# Nanobody variants against ribosomal protein L7ae

The target was the 50S ribosomal protein L7ae from Bacillota.

Target sequence: MFLEEVKNGAPTVVGVKQTQKALVKETARGVIVAMDASDHITGPVRALCGIHQVPVETVPTMQELGKACGIHVGAAVAAVLETR

Starting nanobody, numbered sequentially along the chain: EVQLVESGGGLVQPGGSLRLSCAASGRNLSTYAMAWYRQAPGKGRELVAGITDNGLTVYADSVKGRFTISRDNAKNTLYLQMNSLRPEDTAVYYCAAIRPFPPGPRGTRRAPIDYWGQGTLVTVSS

Structure prediction before any mutation:
Amino acid sequence: MFLEEVKNGAPTVVGVKQTQKALVKETARGVIVAMDASDHITGPVRALCGIHQVPVETVPTMQELGKACGIHVGAAVAAVLETR
Amino acid sequence: EVQLVESGGGLVQPGGSLRLSCAASGRNLSTYAMAWYRQAPGKGRELVAGITDNGLTVYADSVKGRFTISRDNAKNTLYLQMNSLRPEDTAVYYCAAIRPFPPGPRGTRRAPIDYWGQGTLVTVSS
């Protein structure tokens, strides 16, 4: 489960732009998407995951994802990075 | 029934160009992401280029600057313009359509690739 890896300090980037960059660079091994985030915000990220065949995990809320990533705001998406 | 049919492959000399087409029938694929993959003999299938439903494009590093992906939603057709071809580009090229990521169930999954073409052979050789 990627959310637990993030909580445990796995290398992570947060947000649409950083997640897209990780997908394009093929350094993302998983992506987490908040179910309450707007589809127009998460859609391009989800399409890139399909093209690159990167697994996607969903979590209930942006607040839960933001908290797991150690930030004070909600997060719509985050990428868990290759450890090397 | 949905079909993806690739065309435009063939034998070409190094430095040459080819344009691949992938005509879709049976369903309008304008909401799908689409991509070209290739498989060289004895190797796994690799991404060449992809295009999302809203026009975002991605390219493998090995083809950047030489290949251009595009789509024409009115014709339900995906294209790959291949310039400055090299012998290492020799492969069977497959068109694929990737469904929009499904909304919402909990858990971890990969978006399935809904449709594959049969492939078109590109050979780059003197």

All structures and binding outcomes here were predicted by computation, and none was measured in an experiment.

## CDR2 and the surface around target Ile51

Step 1 made V58T in CDR2, which scored far above the starting design. The binder's valine had rested against target His52. Threonine kept that contact, added a hydrogen bond to the histidine and also packed against target Leu48. The two side chains are nearly the same shape, so the new hydroxyl was the likely source of the gain. This variant became the incumbent.

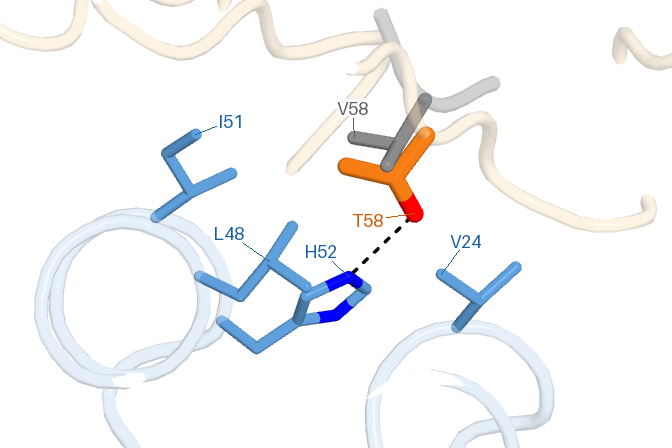
V58T beside target Val24, Leu48, Ile51 and His52, with the old side chain in gray, the new one in orange and target residues in blue. These views use one predicted model apiece and draw its polar contacts as dashes; only those that persist from model to model count as bonds in the text.

Step 2 paired I51M in CDR2 with I98W in CDR3 and came out far behind the incumbent in the prediction. Binder residue 51 only grazed the target in either form. Trp98 lay against target Gly50 and Ile51, as the isoleucine had, but binder Ala33 lost its packing on target Ile51, and binder Arg110 its packing on target Gln53. The bulky indole may have crowded the site, though neither mutation was tested alone.

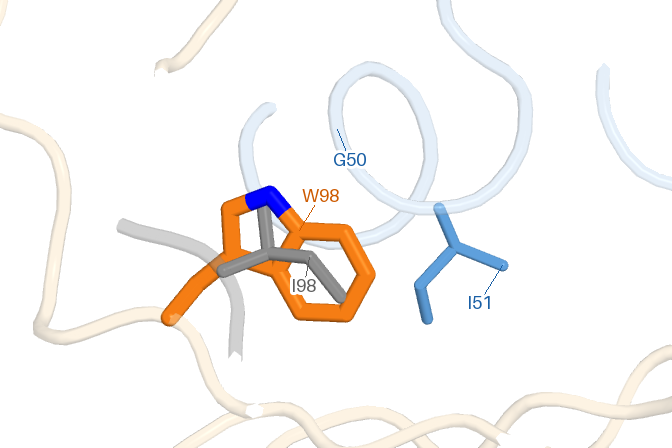
I98W with target Gly50 and Ile51.

In step 3, A33L in CDR1 together with I98S scored far below the incumbent. Leu33 extended the alanine's contact with target Ile51 to Ala47 and Gly50. However, Ser98 held no stable contact, and binder Thr52 came away from target Leu48. Removing the hydrophobic side chain at 98 probably cost more than the leucine could repay.

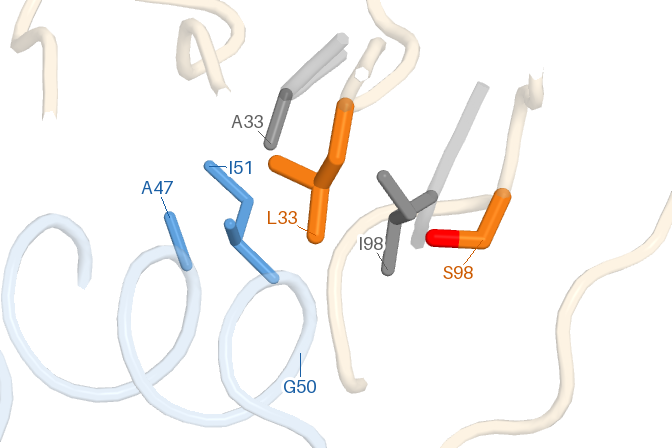
A33L and I98S with target Ala47, Gly50 and Ile51.

Step 4 combined G50K in CDR2 with G104E in CDR3 and fell far behind in the prediction. The two binder glycines had lightly touched target Ile51 and Thr58, respectively. The variant could not be placed reliably on the target, so a lack of room for the long, charged side chains was only a guess.

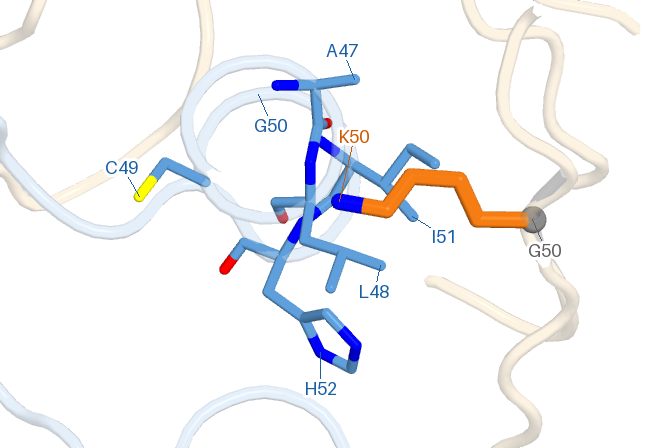
G50K, overlaid on the incumbent's pose, with target Ala47 through His52.

## CDR3 along target Arg46 and the Val56 strand

F101Y, in step 5, scored about level with the incumbent. Binder Phe101 had packed against target Arg46, whereas the tyrosine met it through a backbone hydrogen bond. The backbone of binder Gly104 also gained a bond to target Thr58. The added hydroxyl found no target partner, and the mutation was not kept.

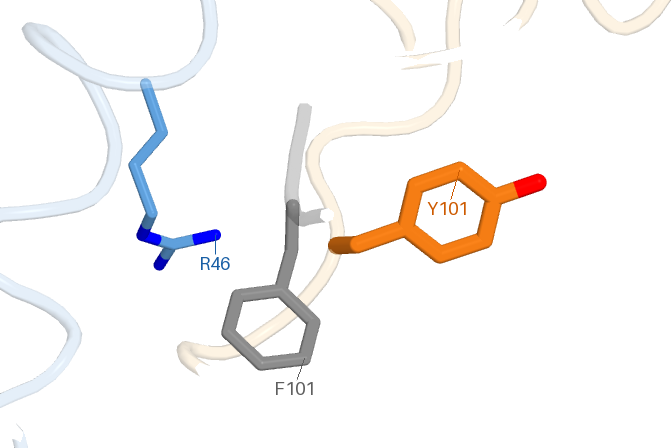
F101Y with target Arg46.

Step 6 tried P100D, and the prediction hardly moved. Proline had skimmed target Gly43 and Arg46, while aspartate formed a salt bridge with that arginine. Further along, the loop picked up contacts with target Met35, Thr58 and Met1. An exposed salt bridge often does little more than repay the cost of shedding water, which may be why the incumbent stood.

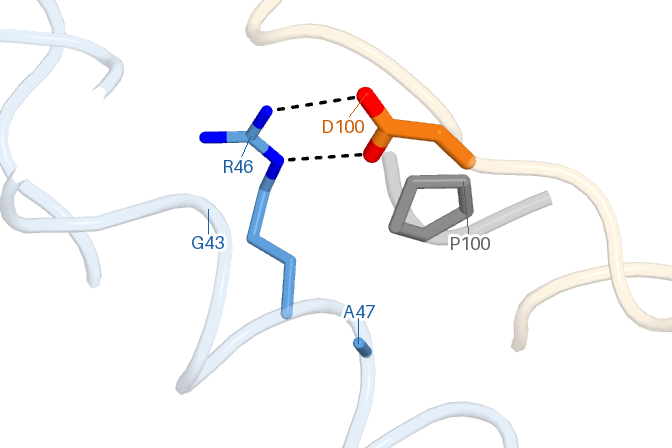
P100D with target Gly43, Arg46 and Ala47.

Step 7, P100T with R110M, came out roughly even and was set aside. Thr100 packed against target Arg46. Met110 lost the arginine's hydrogen bond to the backbone of target Gln53 but lay along target Gln53, Val54 and Pro55. Binder Thr108 traded its hydrogen bond to target Glu57 for packing. Small gains and losses plausibly cancelled.

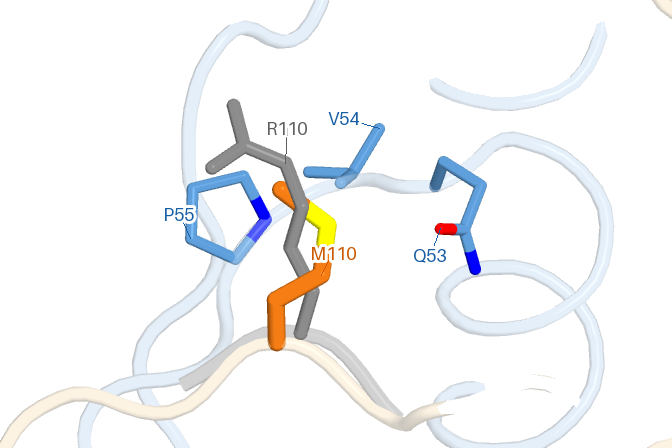
R110M with target Gln53, Val54 and Pro55.

With R109M, step 8 scored much the same as the incumbent, which stayed in place. Both residues paired with target Val56 backbone to backbone. Such a hydrogen bond needs no particular side chain, which probably explained the tolerance.

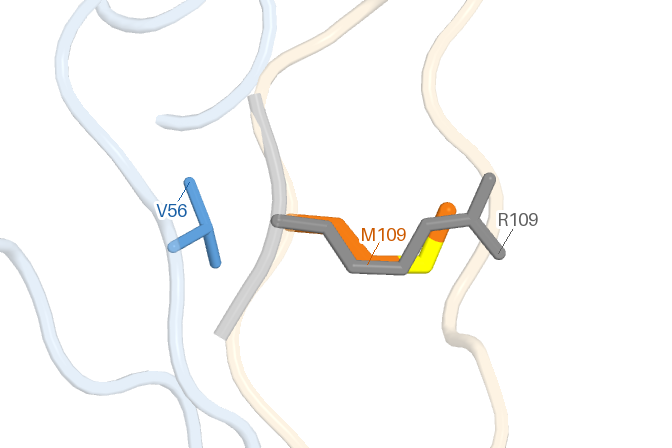
R109M with target Val56.

Step 9 introduced G50I and R109Q and scored far below the incumbent. No dependable complex emerged, so the fate of the bond to target Val56 was unknown. Because binder position 109 had accepted methionine, suspicion fell more on the branched isoleucine replacing binder Gly50.

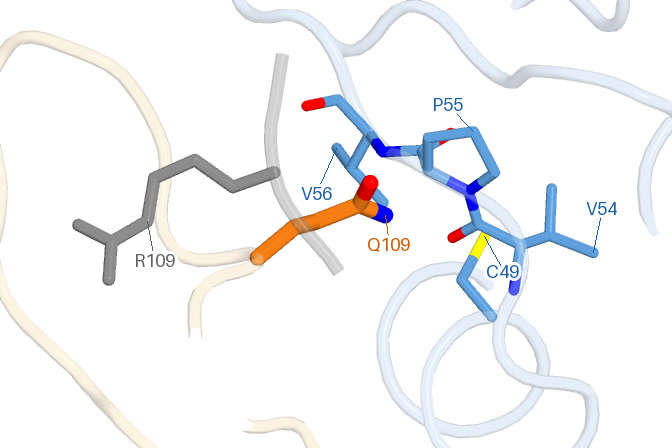
R109Q, overlaid on the incumbent's pose, with target Cys49, Val54, Pro55 and Val56.

G50R and F101P, in step 10, came out far behind, again without a trustworthy placement. Proline removed the ring that had lain on target Arg46 and could have distorted CDR3. Still, all three variants that enlarged binder Gly50 had fared alike. That suggested a tight space near target Ile51, although each carried a second mutation.

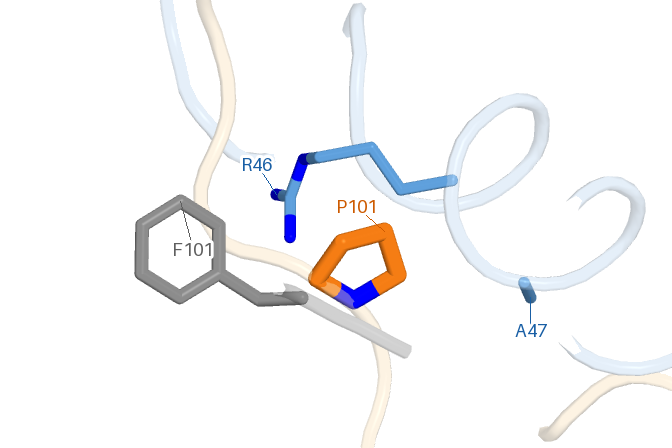
F101P, overlaid on the incumbent's pose, with target Arg46 and Ala47.

Step 11 made P100S and P105G, which finished about level in the prediction. Ser100 only brushed target Arg46 and Ala47, and Gly105 preserved the proline's backbone hydrogen bond to target Thr58. Neither proline ring appeared essential, but the incumbent was retained.

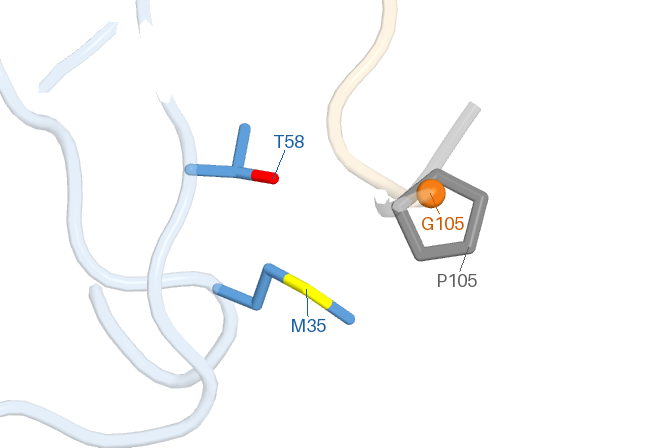
P105G with target Met35 and Thr58.

## CDR3 near target Gln53 and Arg46

In step 12, I113Q scored below the incumbent. The isoleucine had made marginal contact with target Gln53, and glutamine made none that lasted. Binder Thr108 also lost its packing on target Phe2 and Pro55 and its hydrogen bond to Glu57. Ile113 may therefore have braced the loop in a way that a polar side chain could not.

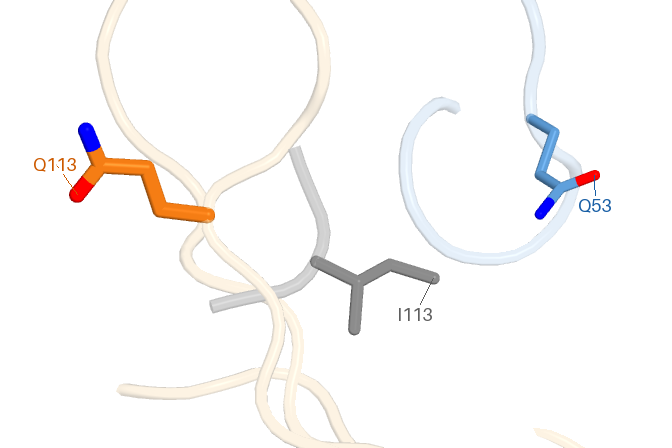
I113Q with target Gln53.

Step 13 joined P100S to A111Y and came out ahead in the prediction. Tyr111 kept the alanine's backbone hydrogen bond to target Gln53 and added packing against target Arg46, Gly50 and Val56. Ser100 now lay against Arg46, bonded to it through its own backbone, and hydrogen-bonded to the backbone of target Ala47. Binder residues 102 to 104 gained contacts with target Asp39 and Thr58.

A glycine in a helix, such as target Gly50, leaves a hollow that a ring can cover. Since P100S had brought no gain in step 11, tyrosine seemed the likelier contributor, but it was never isolated. Both mutations were carried forward.

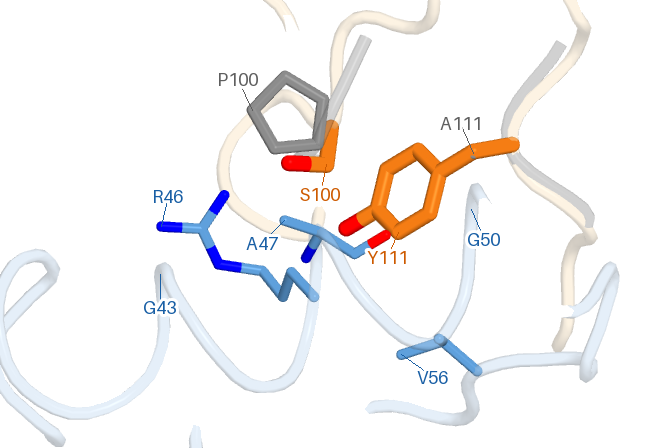
A111Y and P100S with target Gly43, Arg46, Ala47, Gly50 and Val56.

Step 14, S100D plus F101Y, scored below the new incumbent. Aspartate exchanged the serine's packing and hydrogen bonds for a salt bridge to target Arg46, while residue 101 kept its backbone bond to that arginine. Binder Pro102 and Pro103 lifted off target Asp39 and Thr58. Asp100 and Tyr101 had each been neutral earlier, so they may have cost something here by disturbing a more closely seated loop.

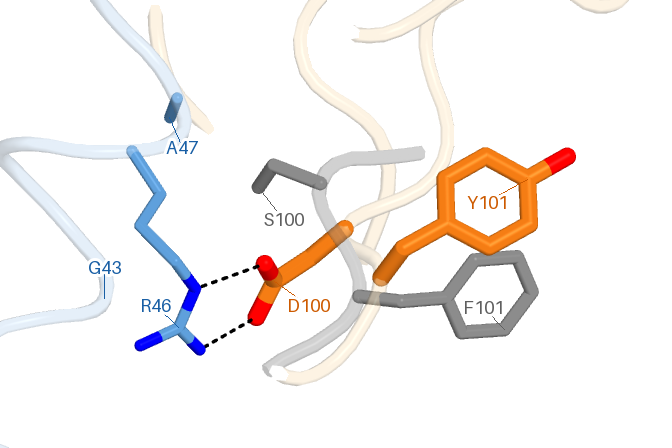
S100D and F101Y with target Gly43, Arg46 and Ala47.

## CDR2 and CDR3 across the helix and strand

Step 15 tested L56K with P102A and landed far behind in the prediction. Lys56 still lay against target Leu48 and also reached Gln20. Ala102 lost the proline's packing on target Asp39 and Arg46, and binder Ser100 lost its bond to target Ala47. A charge beside the target's leucine, a slacker CDR3, or both could have been responsible.

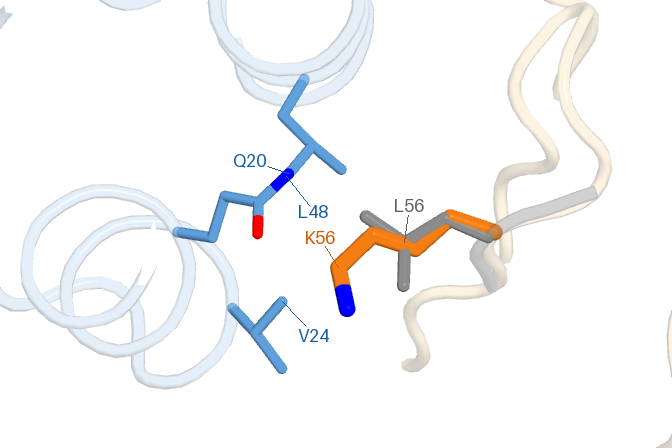
L56K with target Gln20, Val24 and Leu48.

R110G and Y111L, in step 16, scored far below the incumbent. Gly110 gave up the arginine's hold on target Gln53 and scarcely reached Pro55. Leu111 only grazed target Arg46 and Gly50, and binder Ser100 lost its contacts with target Arg46 and Ala47. Binder Asp61 also sat near the like-charged target Glu26. The smaller side chains seemed to unseat this part of the loop, despite some new contacts elsewhere.

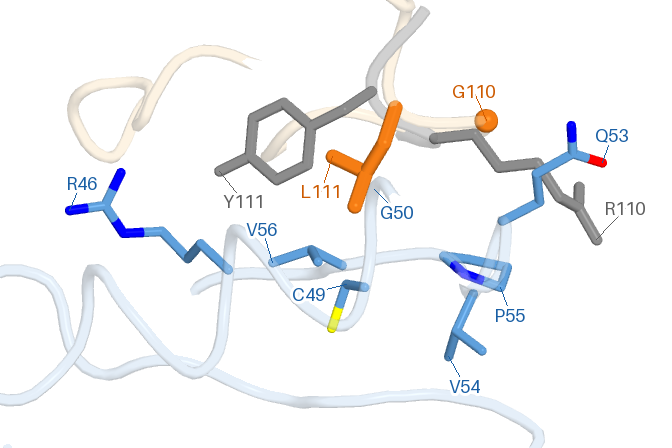
Y111L and R110G with target Arg46, Cys49, Gly50 and Gln53 through Val56.

Step 17 made I98S alone, which came out far behind. Isoleucine had covered target Gly50 and Ile51, whereas serine hardly reached the glycine. Binder Pro102 and Arg110 lost packing too, and new polar contacts, including a salt bridge from binder Arg106 to target Glu64, did not compensate. This supported the reading of step 3 that the patch needed a hydrophobic partner.

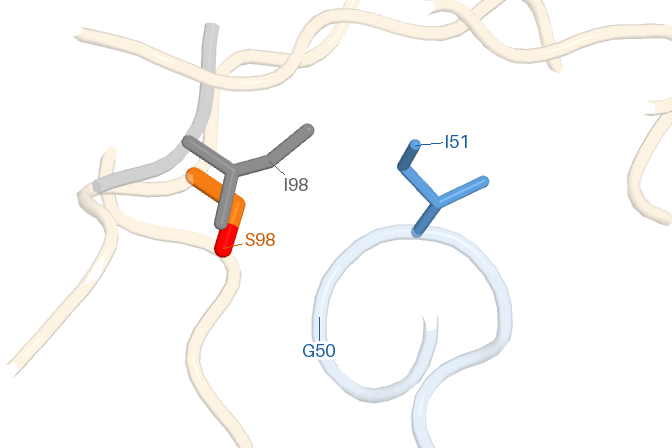
I98S with target Gly50 and Ile51.

Step 18 combined N54H in CDR2 with P105Y in CDR3 and scored above the incumbent. Asparagine had just touched target Pro44, while histidine packed on both Gly43 and Pro44. Tyr105 gave up the proline's contact with target Met35, packed on target Thr58, and made hydrogen bonds to that residue and to the backbone of target Val56. Binder Arg106 reached target Pro60, and binder Gly107 replaced Gly104 in bonding to target Thr58. Either ring might have supplied the gain by widening the interface, and both were kept.

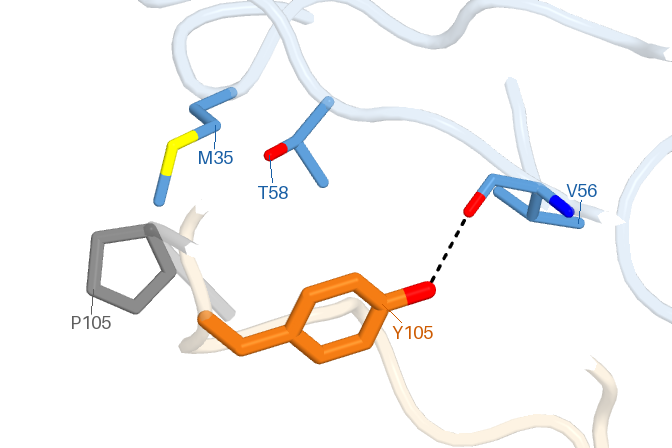
P105Y with target Met35, Val56 and Thr58.

## The whole interface

The best design was that of step 18, carrying N54H, V58T, P100S, P105Y and A111Y. It scored far above the start, and its interface was predicted with confidence.

Final sequence: EVQLVESGGGLVQPGGSLRLSCAASGRNLSTYAMAWYRQAPGKGRELVAGITDHGLTTYADSVKGRFTISRDNAKNTLYLQMNSLRPEDTAVYYCAAIRSFPPGYRGTRRYPIDYWGQGTLVTVSS

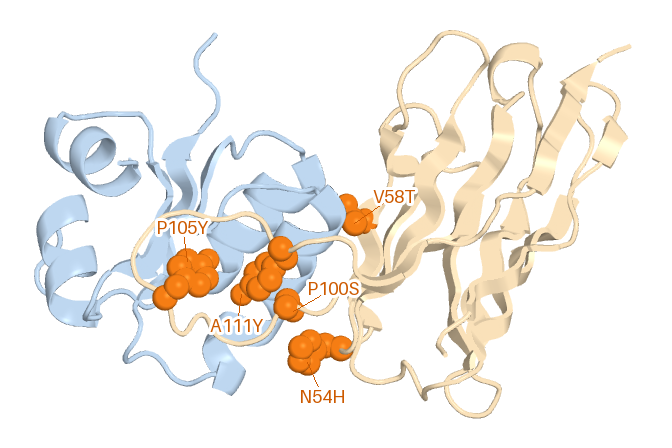
The final complex, with the target in pale blue, the binder in pale orange and side chains that differ from the start as orange spheres.

The predictions favored hydrophobic cover for the target helix around Leu48, Gly50 and Ile51, supplied by binder Ile98 along with Ala33, Leu47 and Leu56. Beside that patch, they favored a small hydrogen-bonding threonine at binder position 58, facing target His52. Binder Ile98, Thr58 and the probable loop brace Ile113 had the clearest support, from single mutations.

Paired mutations pointed to tyrosine at binder position 111 with serine at 100, both near target Arg46, and to histidine at 54 with tyrosine at 105. CDR3 held the target strand from Val56 to Thr58 largely through backbone hydrogen bonds, and binder position 109 tolerated methionine.

The predictions disfavored serine at binder position 98 and glutamine at 113. They also went against paired changes that enlarged binder Gly50, put tryptophan at 98, combined lysine at 56 with alanine at 102, or trimmed 110 and 111. No variant that added a salt bridge came out ahead, so close packing and uncharged hydrogen bonds looked the better route to predicted binding.